Target, a bacterial DUF4242 domain-containing protein: MKTYEFTLIISEVDDKKAEAIYSKCADSSLGKRNSTTYVAFDREAESLEYAIDSAITDLKSVGVQPLHIEIEIPATV

Starting binder, a nanobody: QLQLVESGGGLVQAGGSMRLSCAASRNIRYWYVGWHRQAPGKQRELVAKIRRRRINYADSVKGRFTISRDNTKNTVYLQMNSLKVEDTAVYYCAATLRRDDYDYWGQGTQVTVSS

Modelled complex:
């Protein structure tokens, strides 16, 4: 099992939805960047695909639809 | 939606200890909670923050201050040891569900450290 880091972009959530996300996903952190709401994950899983799939399933189970995934590119090119 | 009440401030001699409490009006176990302080004529600064098992301290208080949380009491504490005159400030409790953007603030409690 490895820990995978990724970010899912979601619509803005109120405090109730934010608490629901955290209750389901102990490995998550909500944030907002340039008016874009995101959930950052540090997910322990057997593969990257399983990590992402399970995070999407968790968000859907609390009524949050992921919009897309972001991968951070290093600042130096 | 969230009310925060600080208590435990007062007057203390340099080298002394004091414990601040931040009582929340509801369950805060998923929340980022931080202690901030503002001395006269200075900008407010983060002193310590806690979420789940992650704790961060300002360099100026590391080794002297300890933040902790009791989720059964909806309360966050700041234990302040080896107090210095420079620690004199109004201390504010703040909380949020989003990282690094505190939405709710207490009224503050005065801490005065005399030499």
């Amino acid at each position: 099992m490895k820990t995978y880091e990724f970010t899912l972009i979601i619509s803005e959530v109120d405090d109730k939805k934010a608490e629901a996300i955290y209750s389901k996903c102990a490995d998550s952190s909500l944030g907002k960047r340039n008016s874009t709401t995101y959930v950052a994950f540090d997910r322990e899983a057997e593969s990257l695909e399983y990590a992402i799939d399970s995070a999407i399933t968790d968000l859907k189970s609390v009524g949050v639809q992921p919009l897309h995934i972001e991968i951070e590119i290093p600042a130096t090119v | 939606q969230l009310q925060l009440v600080e208590s435990g401030g007062g007057l203390v001699q340099a080298g002394g200890s004091m414990r601040l409490s931040c009582a929340a009006s509801r369950n805060i176990r998923y929340w980022y909670v931080g202690w901030h302080r503002q001395a006269p004529g200075k900008q407010r600064e983060l002193v310590a923050k806690i979420r789940r098992r992650r704790i961060n301290y300002a360099d100026s208080v590391k080794g002297r201050f300890t933040i902790s949380r009791d989720n059964t009491k909806n309360t966050v504490y700041l234990q302040m040891n080896s107090l210095k005159v420079e620690d004199t400030a109004v201390y504010y409790c703040a909380a949020t569900l989003r990282r690094d953007d505190y939405d709710y603030w207490g009224q503050g409690t005065q801490v005065t450290v005399s030499s």

The site spanned a helical patch of the target (Asp15, Ala18, Glu19, Tyr22, Ser23), strand residues Ser28 to Lys32, Thr37 and Tyr38, and loop residues Val13 and Ala26. All structures and outcomes here were computed, and none was tested experimentally. Numbering is sequential along each chain.

At the start, binder Leu97 in CDR3 lay against target Asp15, Ala18, Glu19 and Tyr22. Binder Arg98 and Arg99 hydrogen-bonded to the target backbone at Val13 and Leu30 respectively, and binder Tyr104 to target Asp15. CDR1 met target Glu19, Tyr22 and Ser23, while CDR2 reached target Tyr22, Ala26 and Ser28.

Trial 1 changed binder arginine 98 to tyrosine, and the takeaway was a large improvement in predicted binding. Tyr98 kept the hydrogen bond to the backbone of target Val13 and added packing against target Leu30, Gly31 and Lys32. A flat ring probably suited this strand, where glycine leaves the backbone accessible. This became the best design so far.

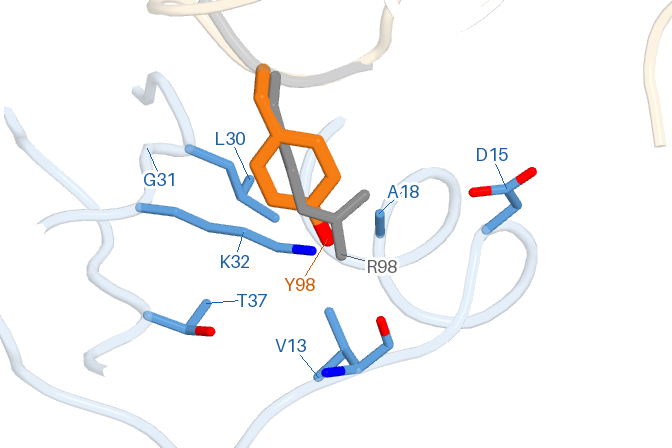
Arginine 98 (gray) to tyrosine (orange), with target residues including Val13, Leu30, Gly31 and Lys32 in blue. These views use one predicted model apiece and draw its polar contacts as dashes; some don't hold up in repeat predictions, and the text doesn't count them.

Trial 2 checked binder arginine 99 to isoleucine in silico; it looked like a wash. Packing on target Ser29, Leu30 and Gly31 disappeared, as did binder Tyr30's hydrogen bond to target Ser23. The backbone-to-backbone bond with target Leu30 survived and may have mattered more. The mutation was not kept.

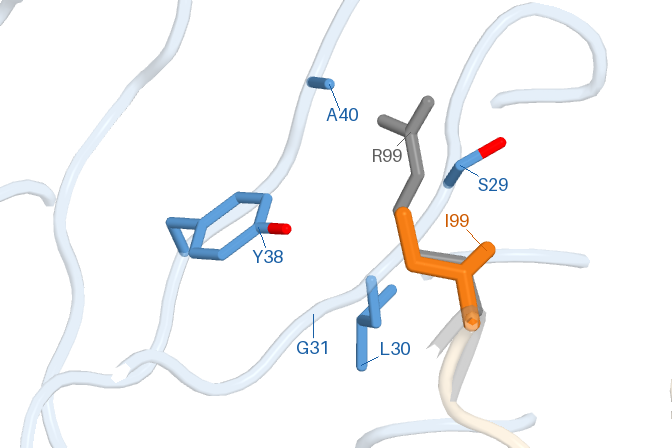
Arginine 99 to isoleucine, with target Ser29, Leu30 and Gly31.

In trial 3, with binder arginine 26 to lysine, tyrosine 32 to asparagine, tyrosine 98 to threonine and arginine 99 to proline, the predicted hold on the target loosened greatly. The variant could not be placed reliably and was dropped. Proline lacks the amide hydrogen used in backbone pairing, and threonine lacks the ring that had covered the target strand, but no single mutation could be blamed.

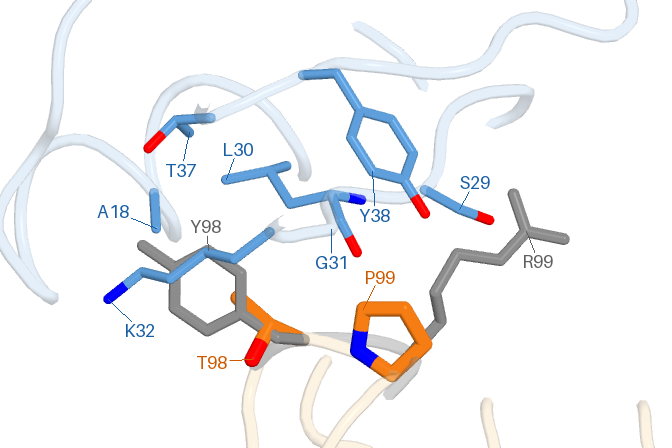
Arginine 99 to proline and tyrosine 98 to threonine, overlaid on the earlier pose near target Ser29 to Lys32.

A note on trial 4: with asparagine 27 to arginine in place, the binder was predicted to bind far worse. Both side chains only grazed target Glu19, so the contacts did not explain the loss. Binder Asn27 stayed.

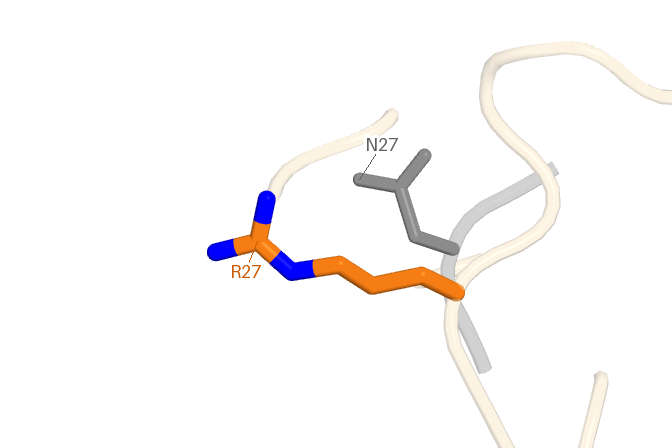
Asparagine 27 to arginine, with no target residue close enough to draw.

In trial 5, the binder with arginine 26 to lysine, tyrosine 30 to alanine, arginine 51 to serine and leucine 97 to phenylalanine was predicted to fall far short of the best design so far. No dependable complex emerged, and it was discarded. Binder Tyr30, Arg51 and Leu97 had all rested against target Tyr22, so shrinking two and enlarging the third may have spoiled the fit around that ring.

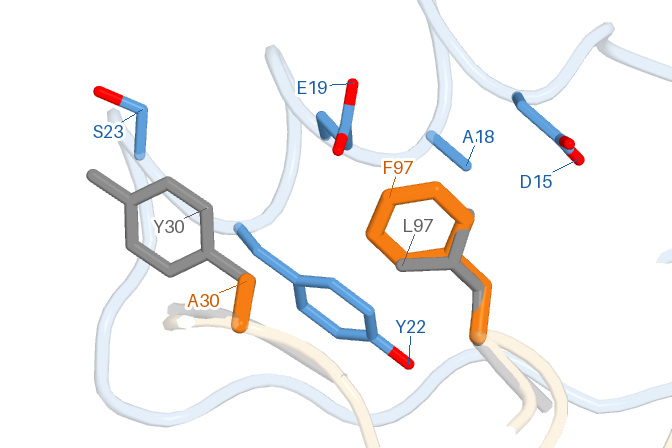
Leucine 97 to phenylalanine and tyrosine 30 to alanine, overlaid on the earlier pose near target Glu19, Tyr22 and Ser23.

Trial 6 changed binder aspartate 101 to glutamate, and predicted binding held steady. The longer side chain kept the negative charge and, like the shorter one, made no lasting contact with the target. Binder Asp101 stayed.

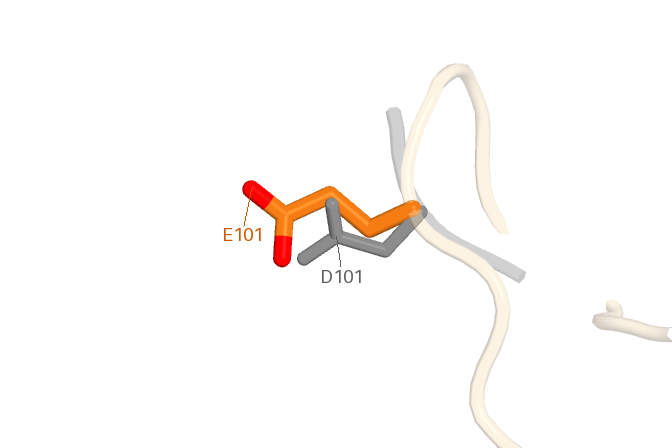
Aspartate 101 to glutamate, with no target residue close enough to draw.

Trial 7 checked binder arginine 53 to glycine in silico; binding looked much the same. Neither residue engaged the target consistently, suggesting that this charge was dispensable. Binder Tyr30 gained packing against target Glu19 without evident benefit, and the mutation was set aside.

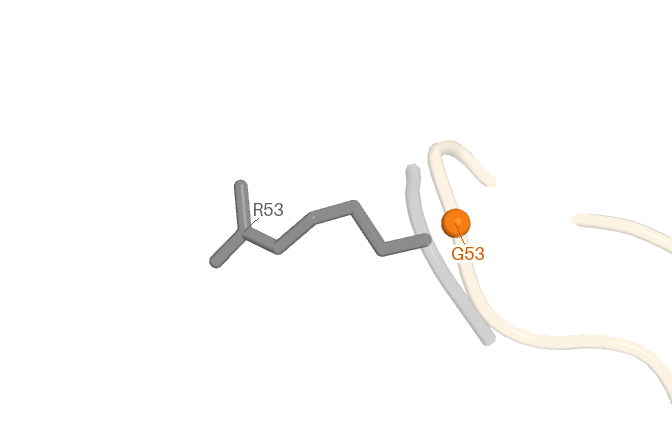
Arginine 53 to glycine, with no target residue in range.

In trial 8, with binder arginine 99 to lysine, the modelled hold was essentially unchanged. Lysine leaned on target Tyr38 instead of Ser29, Leu30 and Gly31, while the backbone bond to target Leu30 persisted. This again pointed to the main chain as the useful part of the position. Lysine was not adopted.

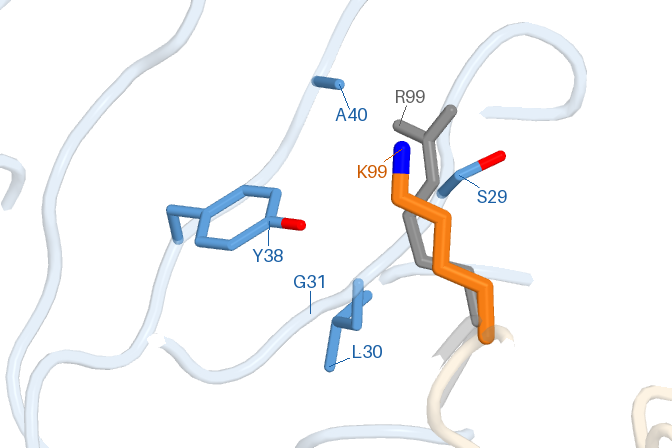
Arginine 99 to lysine, with target Ser29, Leu30, Gly31 and Tyr38.

A note on trial 9: with arginine 26 to asparagine, arginine 51 to phenylalanine, leucine 97 to phenylalanine and tyrosine 98 to serine, the binder was expected to bind far worse. Its placement was uncertain, and it was dropped. The original residues had supplied a salt bridge to target Glu19 and packing on both helix and strand, so several supports may have failed together.

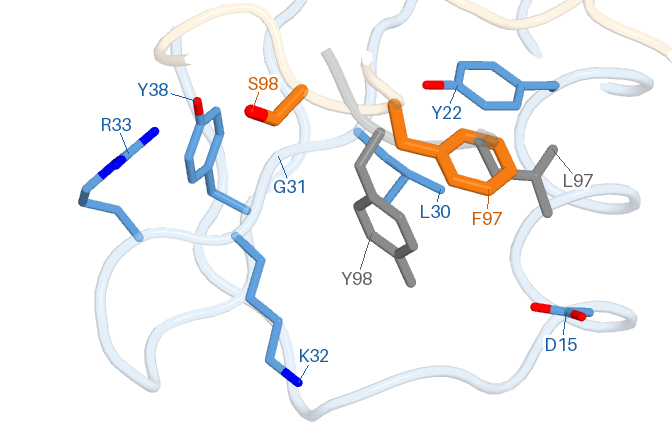
Leucine 97 to phenylalanine and tyrosine 98 to serine, with target Asp15, Tyr22 and Leu30 to Arg33.

In trial 10, the binder with tyrosine 30 to valine, arginine 51 to leucine, leucine 97 to glycine and tyrosine 98 to methionine badly underperformed the best design so far in the prediction. It found no convincing bound arrangement and was discarded. Glycine left no side chain to fill binder Leu97's place against the target helix, a plausible cost that this trial did not isolate.

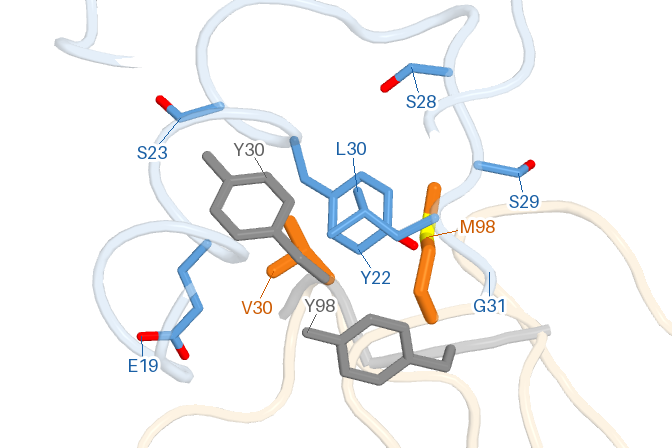
Tyrosine 98 to methionine and tyrosine 30 to valine, overlaid on the earlier pose near target Tyr22, Ser23, Leu30 and Gly31.

Trial 11 combined binder arginine 53 to alanine, threonine 96 to serine, arginine 99 to isoleucine and tyrosine 102 to tryptophan, and the takeaway was improved predicted binding. Binder positions 53, 96 and 102 had no stable target contact before or after. Binder Ile99 kept the backbone bond to target Leu30 but gave up arginine's packing, and alone it had been neutral. The contacts did not explain the gain, though an effect on loop shape was conceivable. All four mutations were carried forward in the new best design so far.

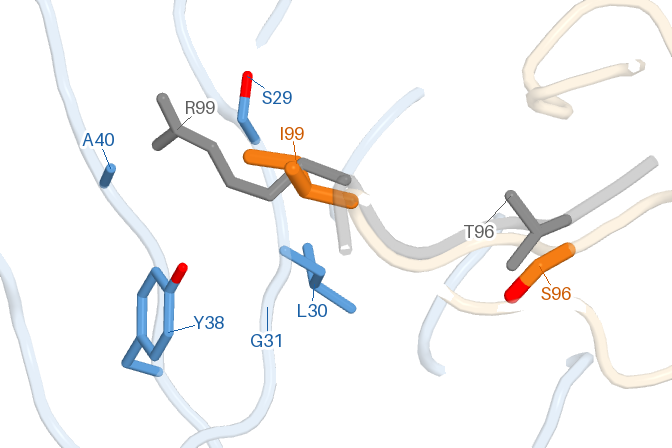
Arginine 99 to isoleucine and threonine 96 to serine, with target Ser29, Leu30 and Gly31.

Trial 12 checked binder asparagine 27 to glycine, tyrosine 30 to arginine, aspartate 101 to glutamine and tyrosine 104 to arginine in silico; it looked like a major downgrade. Binder positions 27 and 30 lost touch with target Glu19, although Arg30 still lay against target Tyr22 and hydrogen-bonded to Ser23. Binder Gln101 bonded to the backbone of target Lys32, Arg104 replaced a hydrogen bond to target Asp15 with a salt bridge, and binder Arg54 gained a salt bridge to target Asp42. Such polar contacts compete with water and perhaps could not make up for two lost rings. The set was dropped.

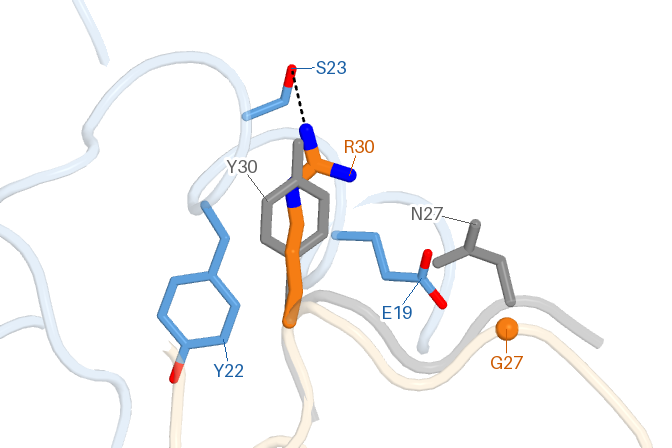
Tyrosine 30 to arginine and asparagine 27 to glycine, with target Glu19, Tyr22 and Ser23.

In trial 13, with binder tyrosine 32 to phenylalanine, the computed hold stayed about the same. Either ring only brushed target Tyr22 and Ser29, so the hydroxyl apparently contributed little. Binder Arg51 picked up a hydrogen bond to target Ser29, but the mutation was not kept.

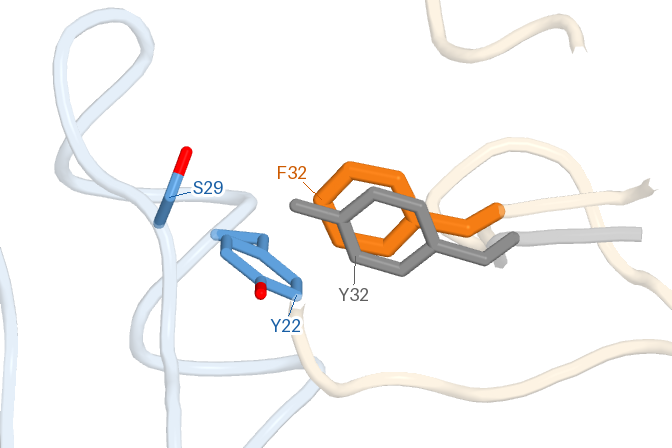
Tyrosine 32 to phenylalanine, with target Tyr22 and Ser29.

A note on trial 14: with tyrosine 98 to isoleucine in place, the binder was predicted to bind worse. Isoleucine still covered target Leu30, Gly31 and Lys32, but the hydrogen bond to the backbone of target Val13 was gone. A purely nonpolar side chain seemed to do only part of the job, and tyrosine stayed.

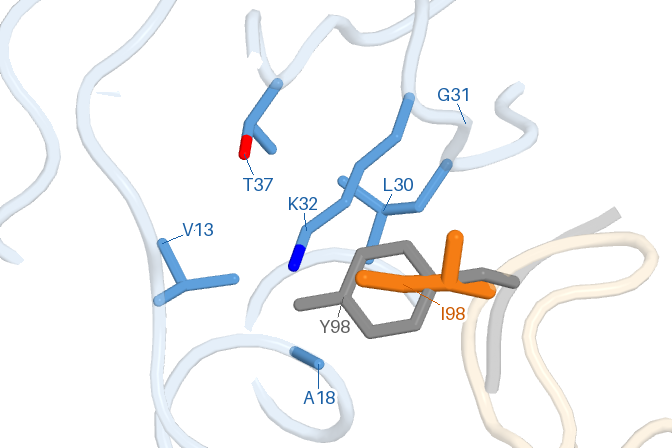
Tyrosine 98 to isoleucine, with target Val13, Leu30, Gly31 and Lys32.

In trial 15, the binder with tyrosine 98 to tryptophan fell far behind the best design so far in predicted binding. Tryptophan kept the strand packing and extended it to target Val13 and Thr37, but lost the hydrogen bond to Val13. Binder Tyr104 also lost its bond to target Asp15, while binder Ile99 gained packing on target Leu30 and binder Arg54 a salt bridge to target Asp42. The larger ring may have shifted CDR3, adding contact at the expense of well-placed hydrogen bonds. It was rejected.

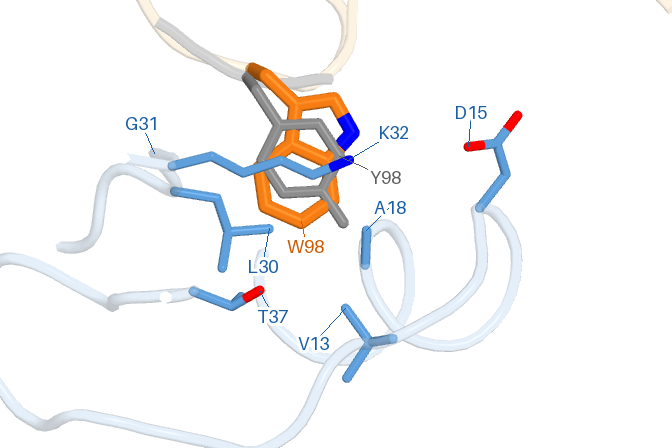
Tyrosine 98 to tryptophan, with target Val13, Asp15, Leu30 to Lys32 and Thr37.

Trial 16 combined binder tyrosine 30 to arginine, tyrosine 32 to tryptophan, leucine 97 to valine and isoleucine 99 to threonine, and predicted binding deteriorated sharply. The complex was too uncertain for new contacts to be read. Binder Tyr30 and Leu97 had both covered the target helix, which the shorter valine might reach less well, but the cause remained unresolved. None of the four was kept.

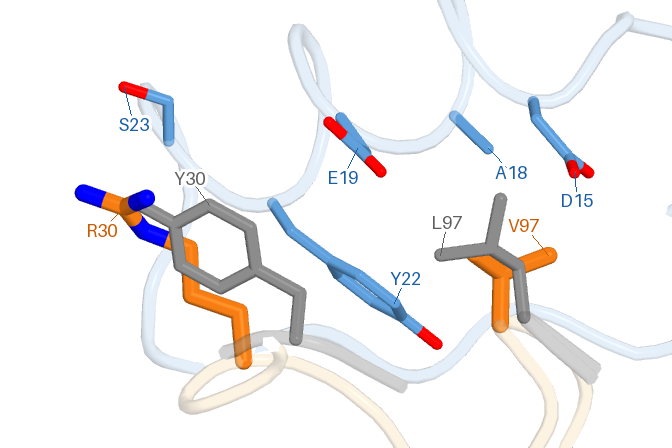
Leucine 97 to valine and tyrosine 30 to arginine, with target Ala18, Glu19, Tyr22 and Ser23.

Trial 17 checked binder arginine 26 to histidine in silico; it looked like a wash. The salt bridge to target Glu19 vanished with no stable contact in its place, suggesting that this charge pair added little. Binder Arg26 stayed.

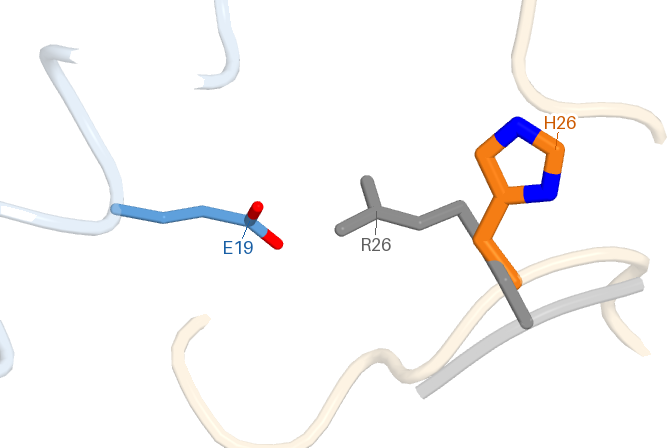
Arginine 26 to histidine, with target Glu19.

The best design overall came from trial 11 and was predicted to bind far better than the start, with a confidently modelled interface. It carried arginine 53 to alanine, threonine 96 to serine, arginine 98 to tyrosine, arginine 99 to isoleucine and tyrosine 102 to tryptophan.

Final binder: QLQLVESGGGLVQAGGSMRLSCAASRNIRYWYVGWHRQAPGKQRELVAKIRRARINYADSVKGRFTISRDNTKNTVYLQMNSLKVEDTAVYYCAASLYIDDWDYWGQGTQVTVSS

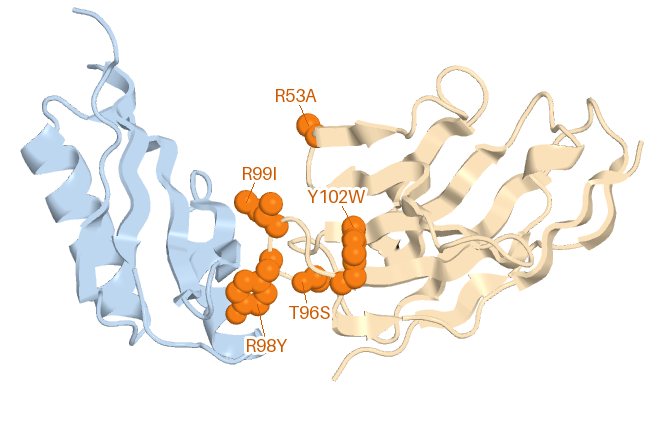
The final complex, with the target pale blue, the binder pale orange and side chains that differ from the start as orange spheres.

The predictions favored a binder whose CDR3 joined the target's helix and strand. The clearest preference was tyrosine at binder position 98, which both covered target Leu30 to Lys32 and hydrogen-bonded to Val13; arginine, isoleucine and tryptophan each did only one of these. Binder position 99 accepted arginine, lysine or isoleucine, all preserving the backbone pairing with target Leu30.

On the helix, the favored design placed the binder's aliphatic Leu97, aromatic Tyr30 and long Arg51 around target Tyr22, though these were only mutated in groups. Binder Trp31, Arg52 and Tyr104 supplied hydrogen bonds to target Glu19, Ala26 and Asp15 respectively, and were not tested individually. Binder positions 26, 32, 53 and 101 tolerated the single mutations tried. The predictions argued against arginine at binder position 27, extra bulk or a lost hydrogen bond at 98, and replacing several of the main contact residues at once, even when new salt bridges appeared.